# Mutating a nanobody against a rhodanese domain-containing protein

The target was a rhodanese domain-containing protein from a Porticoccaceae bacterium.

Target sequence: MDYLNLENLKLLSSHLKIIDLRHPNEASSLRINQKNIEVLSIPYYLLKTNLSNLNKETHYALYCKDGIMSRLQAGILKDKGFTKISVIRDLSEQT

Starting nanobody, numbered sequentially along the chain: QVKLEESGGGLVQAGRSLRLSCAASEHTFSDYYMGWFRQAPGKERESVAVIDPSGSKPSYADSVKGRFTISRDNAKKTLYLQMNSLKPEDTAVYYCAAFKLRYLFISSWGQGTQVTVSS

Predicted structure:
């Protein structure tokens, strides 16, 4: 229970933005209130082609259902010079 | 690891105020985001307020906005929660927590301090 979940991240709205890496069909089942925190819907397979739309000075928290794709994409972003990256962990994740 | 110790809890009447403190033992205190969380009987622990390392950007849960104020004194390595206009619904064990944005992970918890608000 030590990981910050999505509910807790709403209090960090002025400190980070969320990138939702899930396929659009999956993203529709988790509605994050955009008035409280900015969420960018960029499926993992489109992230590399959208790098020019991201700001290296912004802290991005990457989200996916099980955290596997988030960790992989975090590595790719770091290789491209994005150093302010974290991964949102689901409580059900065991890795 | 940051060792955290809460104090200032107690029994108070509704409408009154309490001030919670959280003392840290590490000189790296100023590197951490800090937060107050609370857990009422039979409920899950919830975030109440968070504050950045500099102390300039506090944020609050809707249920406490306008009544609670989070602050920190980095020189004294202390986090505060001023709780005004207390309600019975604020009754809970209050926990101090430290984390960094890079990990989105609570690095340390305090032991908790009980706040009980009677009507």
């Amino acid at each position: 229970m030590d990981y910050l979940n999505l509910e807790n991240l709403k209090l960090l709205s002025s400190h980070l933005k969320i990138i939702d890496l899930r396929h659009p069909n999956e993203a529709s089942s988790l509605r994050i209130n955009q008035k409280n925190i900015e969420v960018l819907s960029i499926p993992y397979y489109l992230l590399k082609t959208n790098l020019s739309n991201l700001n290296k000075e912004t802290h991005y928290a990457l989200y996916c259902k099980d955290g596997i794709m988030s960790r992989l994409q975090a590595g790719i972003l770091k290789d491209k010079g994005f150093t302010k990256i974290s991964v949102i962990r689901d409580l059900s994740e065991q890795t | 690891q940051v060792k955290l110790e809460e104090s200032g809890g107690g029994l108070v009447q509704a409408g009154r105020s309490l001030r919670l403190s959280c003392a840290a033992s590490e000189h790296t205190f100023s590197d951490y985001y800090m937060g107050w969380f609370r857990q009422a009987p039979g409920k899950e622990r919830e975030s109440v307020a968070v504050i950045d390392p500099s102390g300039s950007k506090p944020s609050y849960a809707d249920s406490v906005k306008g009544r609670f104020t989070i602050s920190r004194d980095n020189a004294k390595k202390t986090l505060y929660l001023q709780m005004n206009s207390l309600k019975p619904e604020d009754t809970a064990v209050y926990y101090c927590a430290a984390f960094k944005l890079r990990y989105l992970f609570i690095s340390s918890w305090g032991q908790g301090t009980q706040v009980t608000v009677s009507s």

All structures and effects on binding described here were predicted by computation, and none was measured.

## Round 1: Y33F and R102Q

Together, Y33F and R102Q were predicted to improve binding. In the nanobody's CDR1, Phe33 kept the tyrosine's contacts with target Leu12 and His15 but gave up its hydrogen bond to His15. In CDR3, Arg102 had sat near the target's similarly charged Lys78, whereas neutral Gln102 only grazed His59, Ile85 and Ser86. Relief of repulsion may have helped, though neither mutation was tested alone. This variant became the parent.

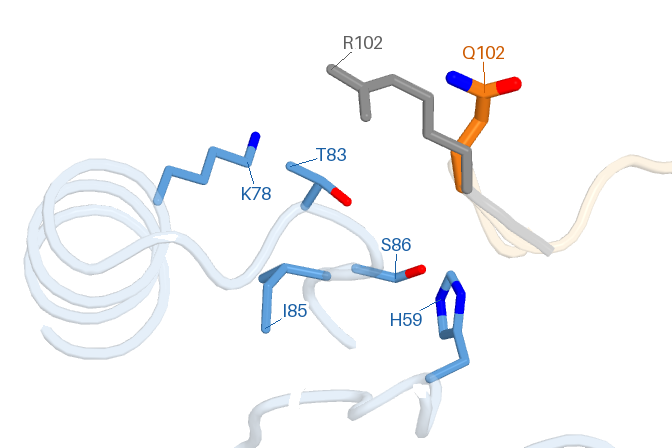
R102Q near target His59, Lys78, Ile85 and Ser86, with the old side chain gray, the new one orange and target residues blue. Only one of the repeated predictions is pictured each time, with dashes for its possible hydrogen bonds; the text counts only contacts that most of the models share.

## Round 2: F105Y and I106R

The CDR3 mutations F105Y and I106R gave what was expected to be a much weaker binder. Phe105 had rested against target Asp2 and Tyr3, while Ile106 touched Asp2 and Leu4 and formed a backbone-to-backbone hydrogen bond with Asp2. The variant could not be placed reliably on the target. Added polarity beside Leu4 was one possible cause, and the parent stayed.

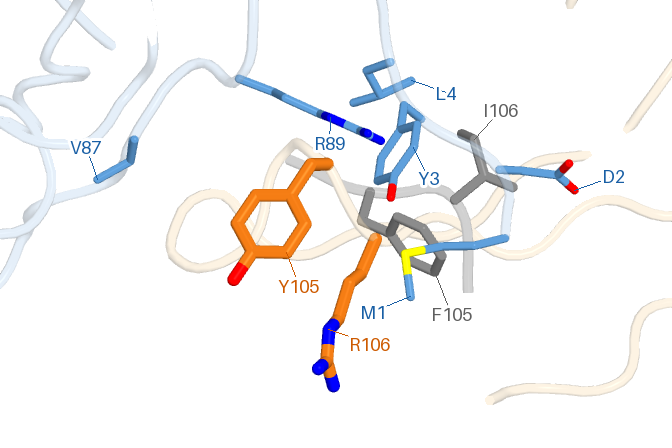
F105Y and I106R beside target Met1, Asp2, Tyr3 and Leu4.

## Round 3: F99L

F99L, in CDR3, was predicted to impair binding severely. Phe99 had bridged target Leu4 and Leu12, and with leucine no dependable complex emerged. Leucine is also hydrophobic, so the ring's size or flat shape probably mattered. Phe99 was retained.

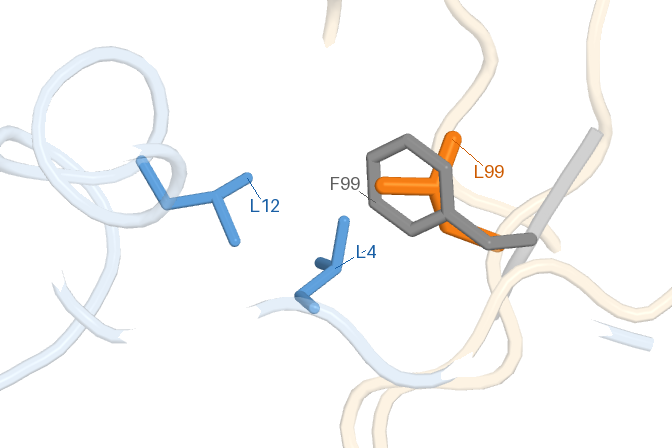
F99L with target Leu4 and Leu12.

## Round 4: F99V and L101V

A large loss of predicted binding followed F99V and L101V. The parent's Leu101, also in CDR3, had touched target Leu12 and His59 and hydrogen-bonded through its backbone to Ser86. The variant's position was uncertain, but two short valines plausibly left the area around Leu12 underfilled. Both were discarded.

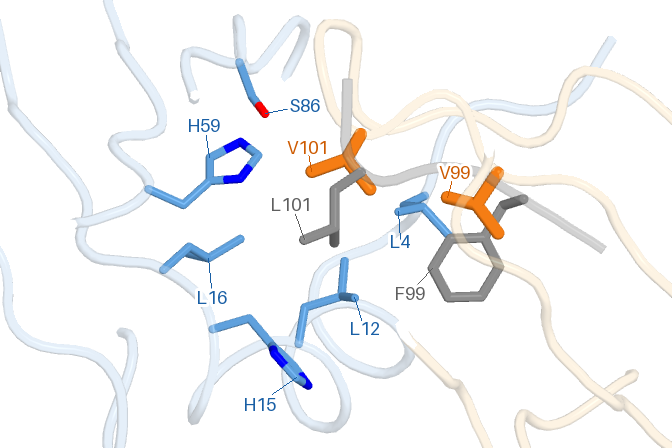
F99V and L101V among target Leu4, Leu12, His59 and Ser86.

## Round 5: Y103E and F105L

With Y103E and F105L in CDR3, the nanobody was expected to be a stronger binder. Position 103 remained peripheral: tyrosine had brushed target Ser86 and Val87, and glutamate brushed Tyr3. Leu105 kept the contacts with Asp2 and Tyr3 and added Met1, perhaps because a flexible aliphatic side chain fitted the target's N-terminus better. The two effects could not be separated, and both mutations entered the parent.

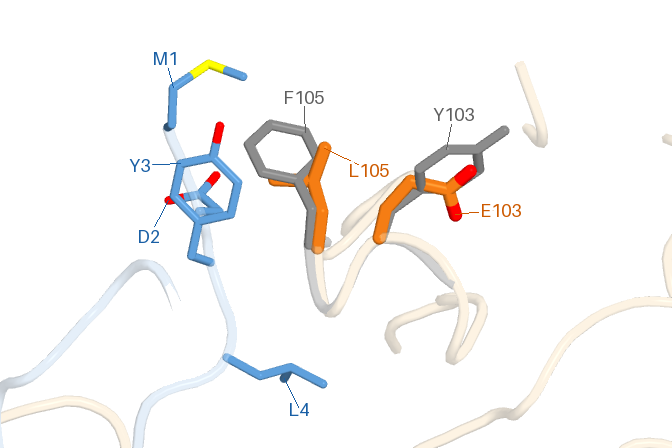
Y103E and F105L near target Met1, Asp2 and Tyr3.

## Round 6: F33E and L105N

Combining F33E with L105N was predicted to impair binding greatly. Phe33 had covered target Leu12 and His15, and Leu105 had lain along Met1, Asp2 and Tyr3. No trustworthy arrangement was found, possibly because charged and polar groups replaced hydrophobic ones at both sites. The parent was unchanged.

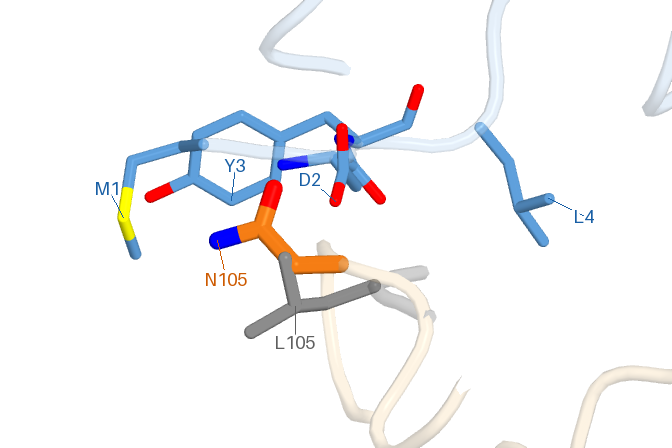
L105N beside target Met1, Asp2 and Tyr3, with the variant laid onto the earlier design's pose.

## Round 7: L104M

The L104M variant was expected to be a far weaker binder. In CDR3, Leu104 had nestled among target Leu4, Leu9, Ser86 and Ile88, its backbone hydrogen-bonded to that of Leu4. Methionine preserved all this except the Ile88 contact, and the nanobody's Ile106 also stopped packing against target Asp2. An unbranched side chain seemed to fill this site less well, so leucine stayed.

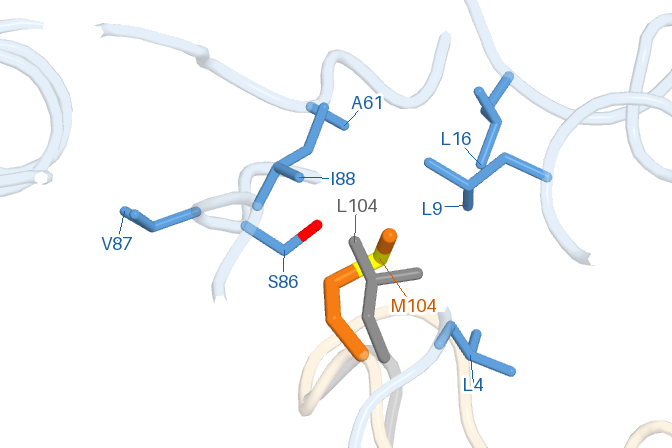
L104M among target Leu4, Leu9, Ser86 and Ile88.

## Round 8: L104I

L104I was predicted to impair binding sharply. The fit of Leu104 among target Leu4, Leu9, Ser86 and Ile88 gave way to an unreliable model. Isoleucine matches leucine in size but branches closer to the backbone, which suggested, as methionine had, that this site was selective for shape. The mutation was dropped.

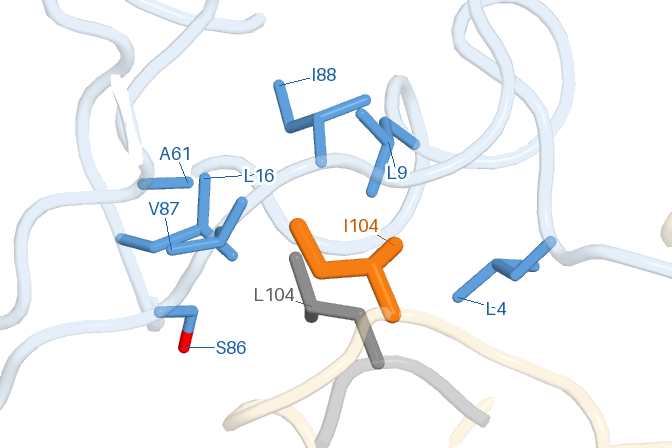
L104I among target Leu4, Leu9, Ser86 and Ile88.

## Round 9: F33V

F33V produced what was expected to be a much weaker binder. The complex could not be modelled with confidence, but valine was probably too short to span target Leu12 and His15 as the ring had. The parent kept Phe33.

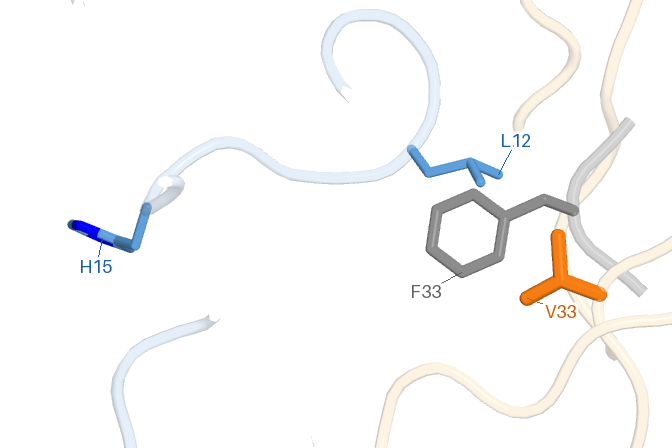
F33V with target Leu12 and His15.

## Round 10: F33Y and L105V

Predicted binding fell steeply with F33Y and L105V. Tyr33 touched target Leu12 and His15 just as phenylalanine had, while Val105 kept Asp2 and Tyr3 but lost Met1. The nanobody's Lys57, in CDR2, gained a backbone hydrogen bond to target His15, which did not compensate. Valine's shorter reach may have contributed, though the added hydroxyl could not be excluded. Neither mutation was kept.

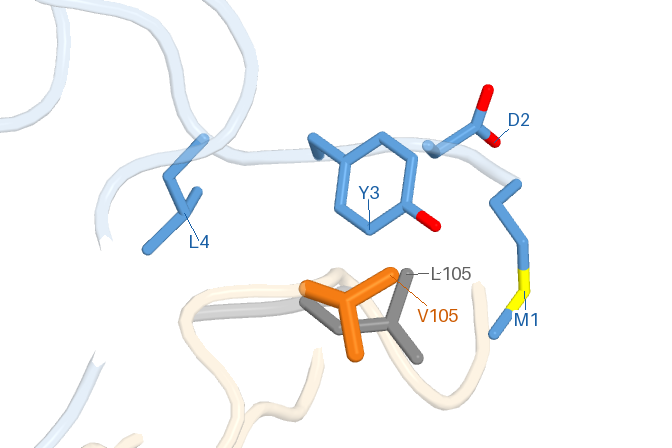
L105V beside target Met1, Asp2 and Tyr3.

## Round 11: V50I and I106S

The pair V50I and I106S was predicted to impair binding heavily. Val50, in CDR2, had touched target Leu11, and Ile106 had lain against Asp2 and Leu4. The variant had no credible placement. Serine may have removed useful hydrophobic cover from Leu4, but the part played by Ile50 was unknown. The parent stood.

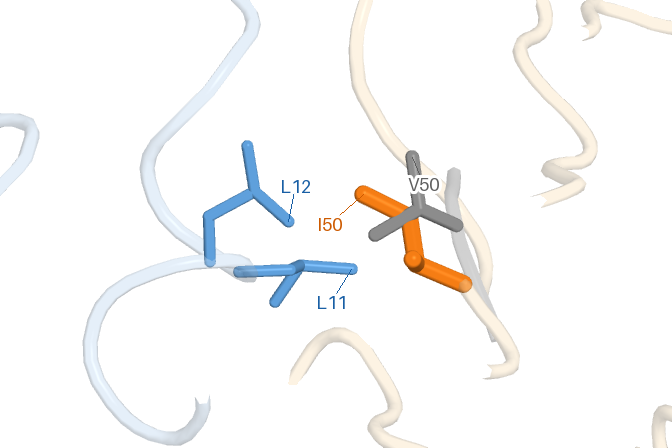
V50I with target Leu11 and Leu12.

## Round 12: V50F

V50F was predicted to improve binding. Where valine had reached only target Leu11, Phe50 lay against Asn8, Leu11 and Leu12, along one face of a helix. The larger ring probably filled space that valine had left open, and as the only mutation it could be credited with the gain. This variant became the parent.

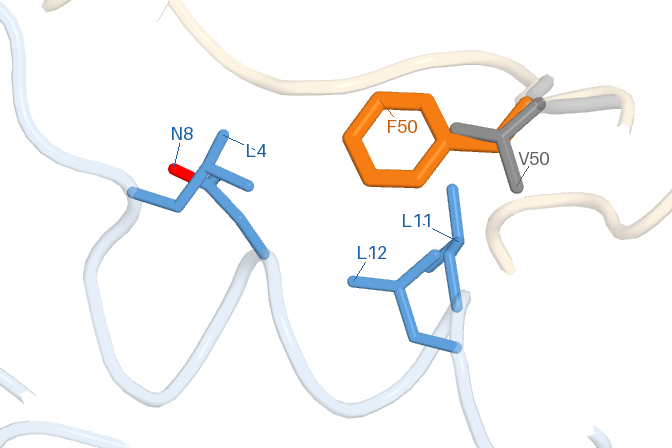
V50F with target Asn8, Leu11 and Leu12.

## Round 13: F33Y and F50V

Restoring two starting residues with F33Y and F50V gave an expected much weaker binder. Tyr33 kept its contacts with target Leu12 and His15 and hydrogen-bonded to His15, but Val50 lost Asn8 and Leu12, retaining only Leu11. The hydrogen bond apparently could not offset the lost packing. Both phenylalanines stayed.

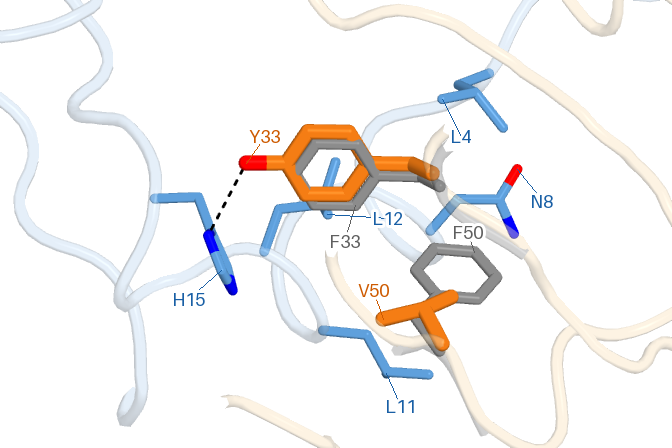
F33Y and F50V with target Asn8, Leu11, Leu12 and His15.

## Round 14: F33Y and F99Y

F33Y with F99Y was predicted to impair binding drastically. The parent's rings had met at target Leu12, with Phe33 also touching His15 and Phe99 touching Leu4. The variant's binding mode was unresolved. Earlier Tyr33 designs had been placed on the target, so a hydroxyl at 99, between leucines, was the likelier but unproven cause. The pair was rejected.

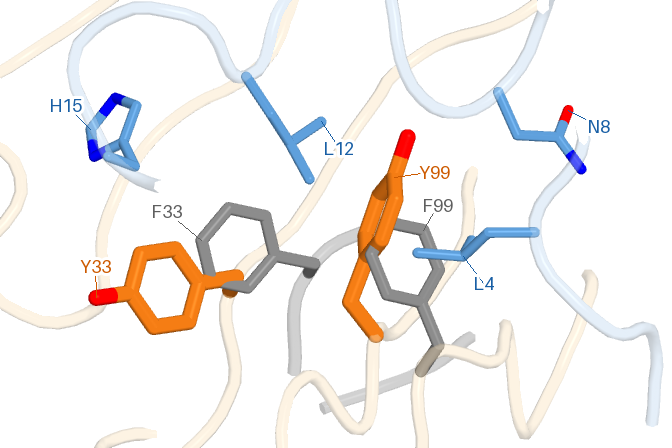
F33Y and F99Y with target Leu4, Leu12 and His15.

## Round 15: L101T and L105F

The variant carrying L101T and L105F was expected to be a far weaker binder. Leu101 had touched target Leu12 and His59, and Leu105 had touched Met1, Asp2 and Tyr3; no reliable model showed what replaced these contacts. Since the starting design had accommodated Phe105, suspicion fell more on the small, polar Thr101. The parent kept both leucines.

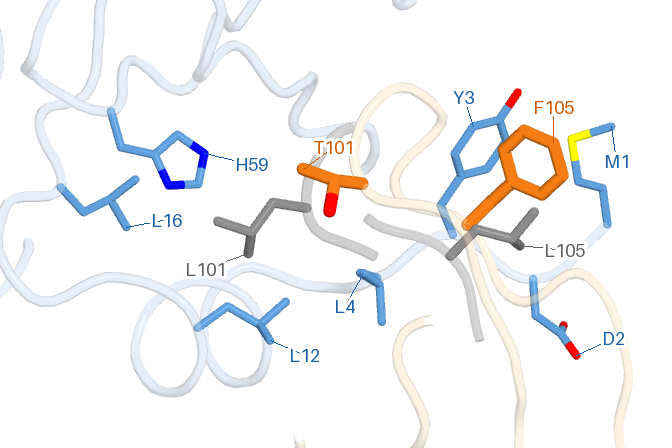
L101T and L105F with target Met1, Asp2, Tyr3, Leu12 and His59.

## Round 16: F33L and L101G

For F33L and L101G, the prediction was severely impaired binding. Both parent residues had touched target Leu12, and the variant could not be positioned with confidence. Losing the ring at 33 and the whole side chain at 101 plausibly uncovered that leucine, and glycine may also have loosened CDR3. Neither was carried forward.

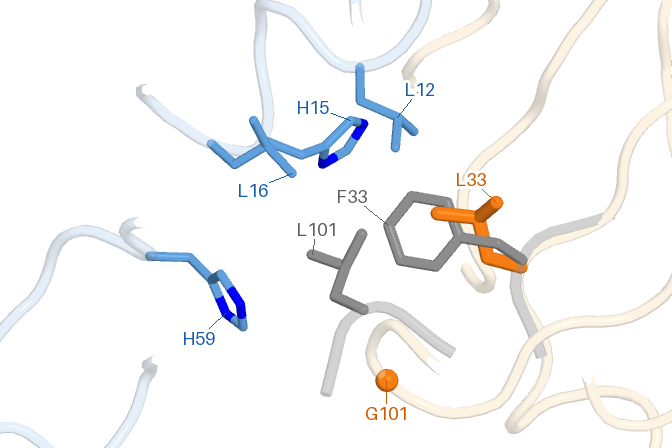
F33L and L101G with target Leu12, His15 and His59, with the variant laid onto the earlier design's pose.

## Round 17: L101F

L101F was predicted to impair binding greatly. Phe101 kept the contacts with target Leu12 and His59 and added His15 and Leu16, but the backbone hydrogen bonds that Leu101 had made to His59 and Ser86 disappeared. The bulkier ring probably displaced the loop, at a cost that extra packing did not repay. Leu101 was retained.

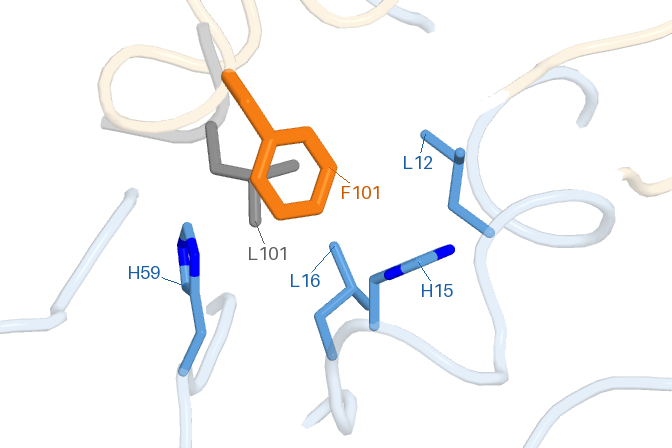
L101F among target Leu12, His15, Leu16 and His59.

## The final design and what the target wants

The best design was the parent from round 12, carrying Y33F, V50F, R102Q, Y103E and F105L. It was expected to be a much stronger binder than the starting nanobody, and its interface was modelled with confidence.

Final sequence: QVKLEESGGGLVQAGRSLRLSCAASEHTFSDYFMGWFRQAPGKERESVAFIDPSGSKPSYADSVKGRFTISRDNAKKTLYLQMNSLKPEDTAVYYCAAFKLQELLISSWGQGTQVTVSS

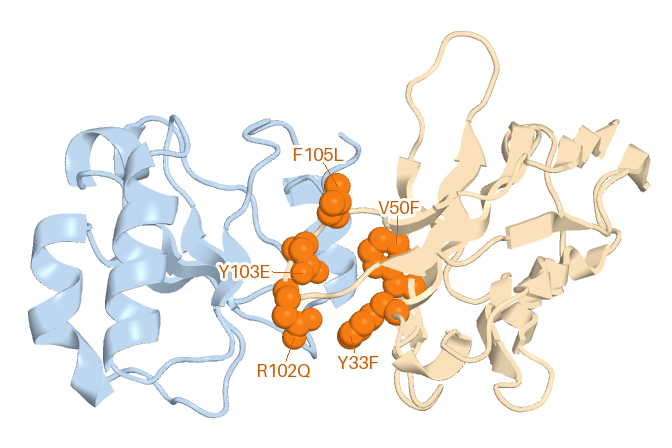
The final complex, with the target pale blue, the nanobody pale orange and side chains that differ from the start as orange spheres.

The predictions favored hydrophobic cover around target Leu12, supplied by the nanobody's Phe33, Phe50, Phe99 and Leu101. Aromatic rings suited the first three positions, while leucine at 101 combined packing with backbone hydrogen bonds to target His59 and Ser86. At the edge of this patch, the nanobody's Ser47, Asp52, Lys57 and Ser59 met target Asn8, Leu11 and His15, but were never varied.

They also favored CDR3 lying along the target's N-terminus, with the backbones of Leu104 and Ile106 hydrogen-bonded to target Leu4 and Asp2, and framework Trp109 also bonding to Asp2. Position 104 needed leucine's particular shape. Leucine at 105, isoleucine at 106 and neutral glutamine at 102 belonged to the preferred design, though each was tested only alongside another mutation. Peripheral position 103 tolerated a negative charge.

The predictions argued against shrinking the hydrophobic side chains, putting polar groups against the target's leucines and, more tentatively, placing a positive charge near target Lys78. Even conservative swaps at 99 and 104 were costly. Added bulk was favored at 50, where it extended the packing, but not at 101, where it came at the expense of backbone hydrogen bonds.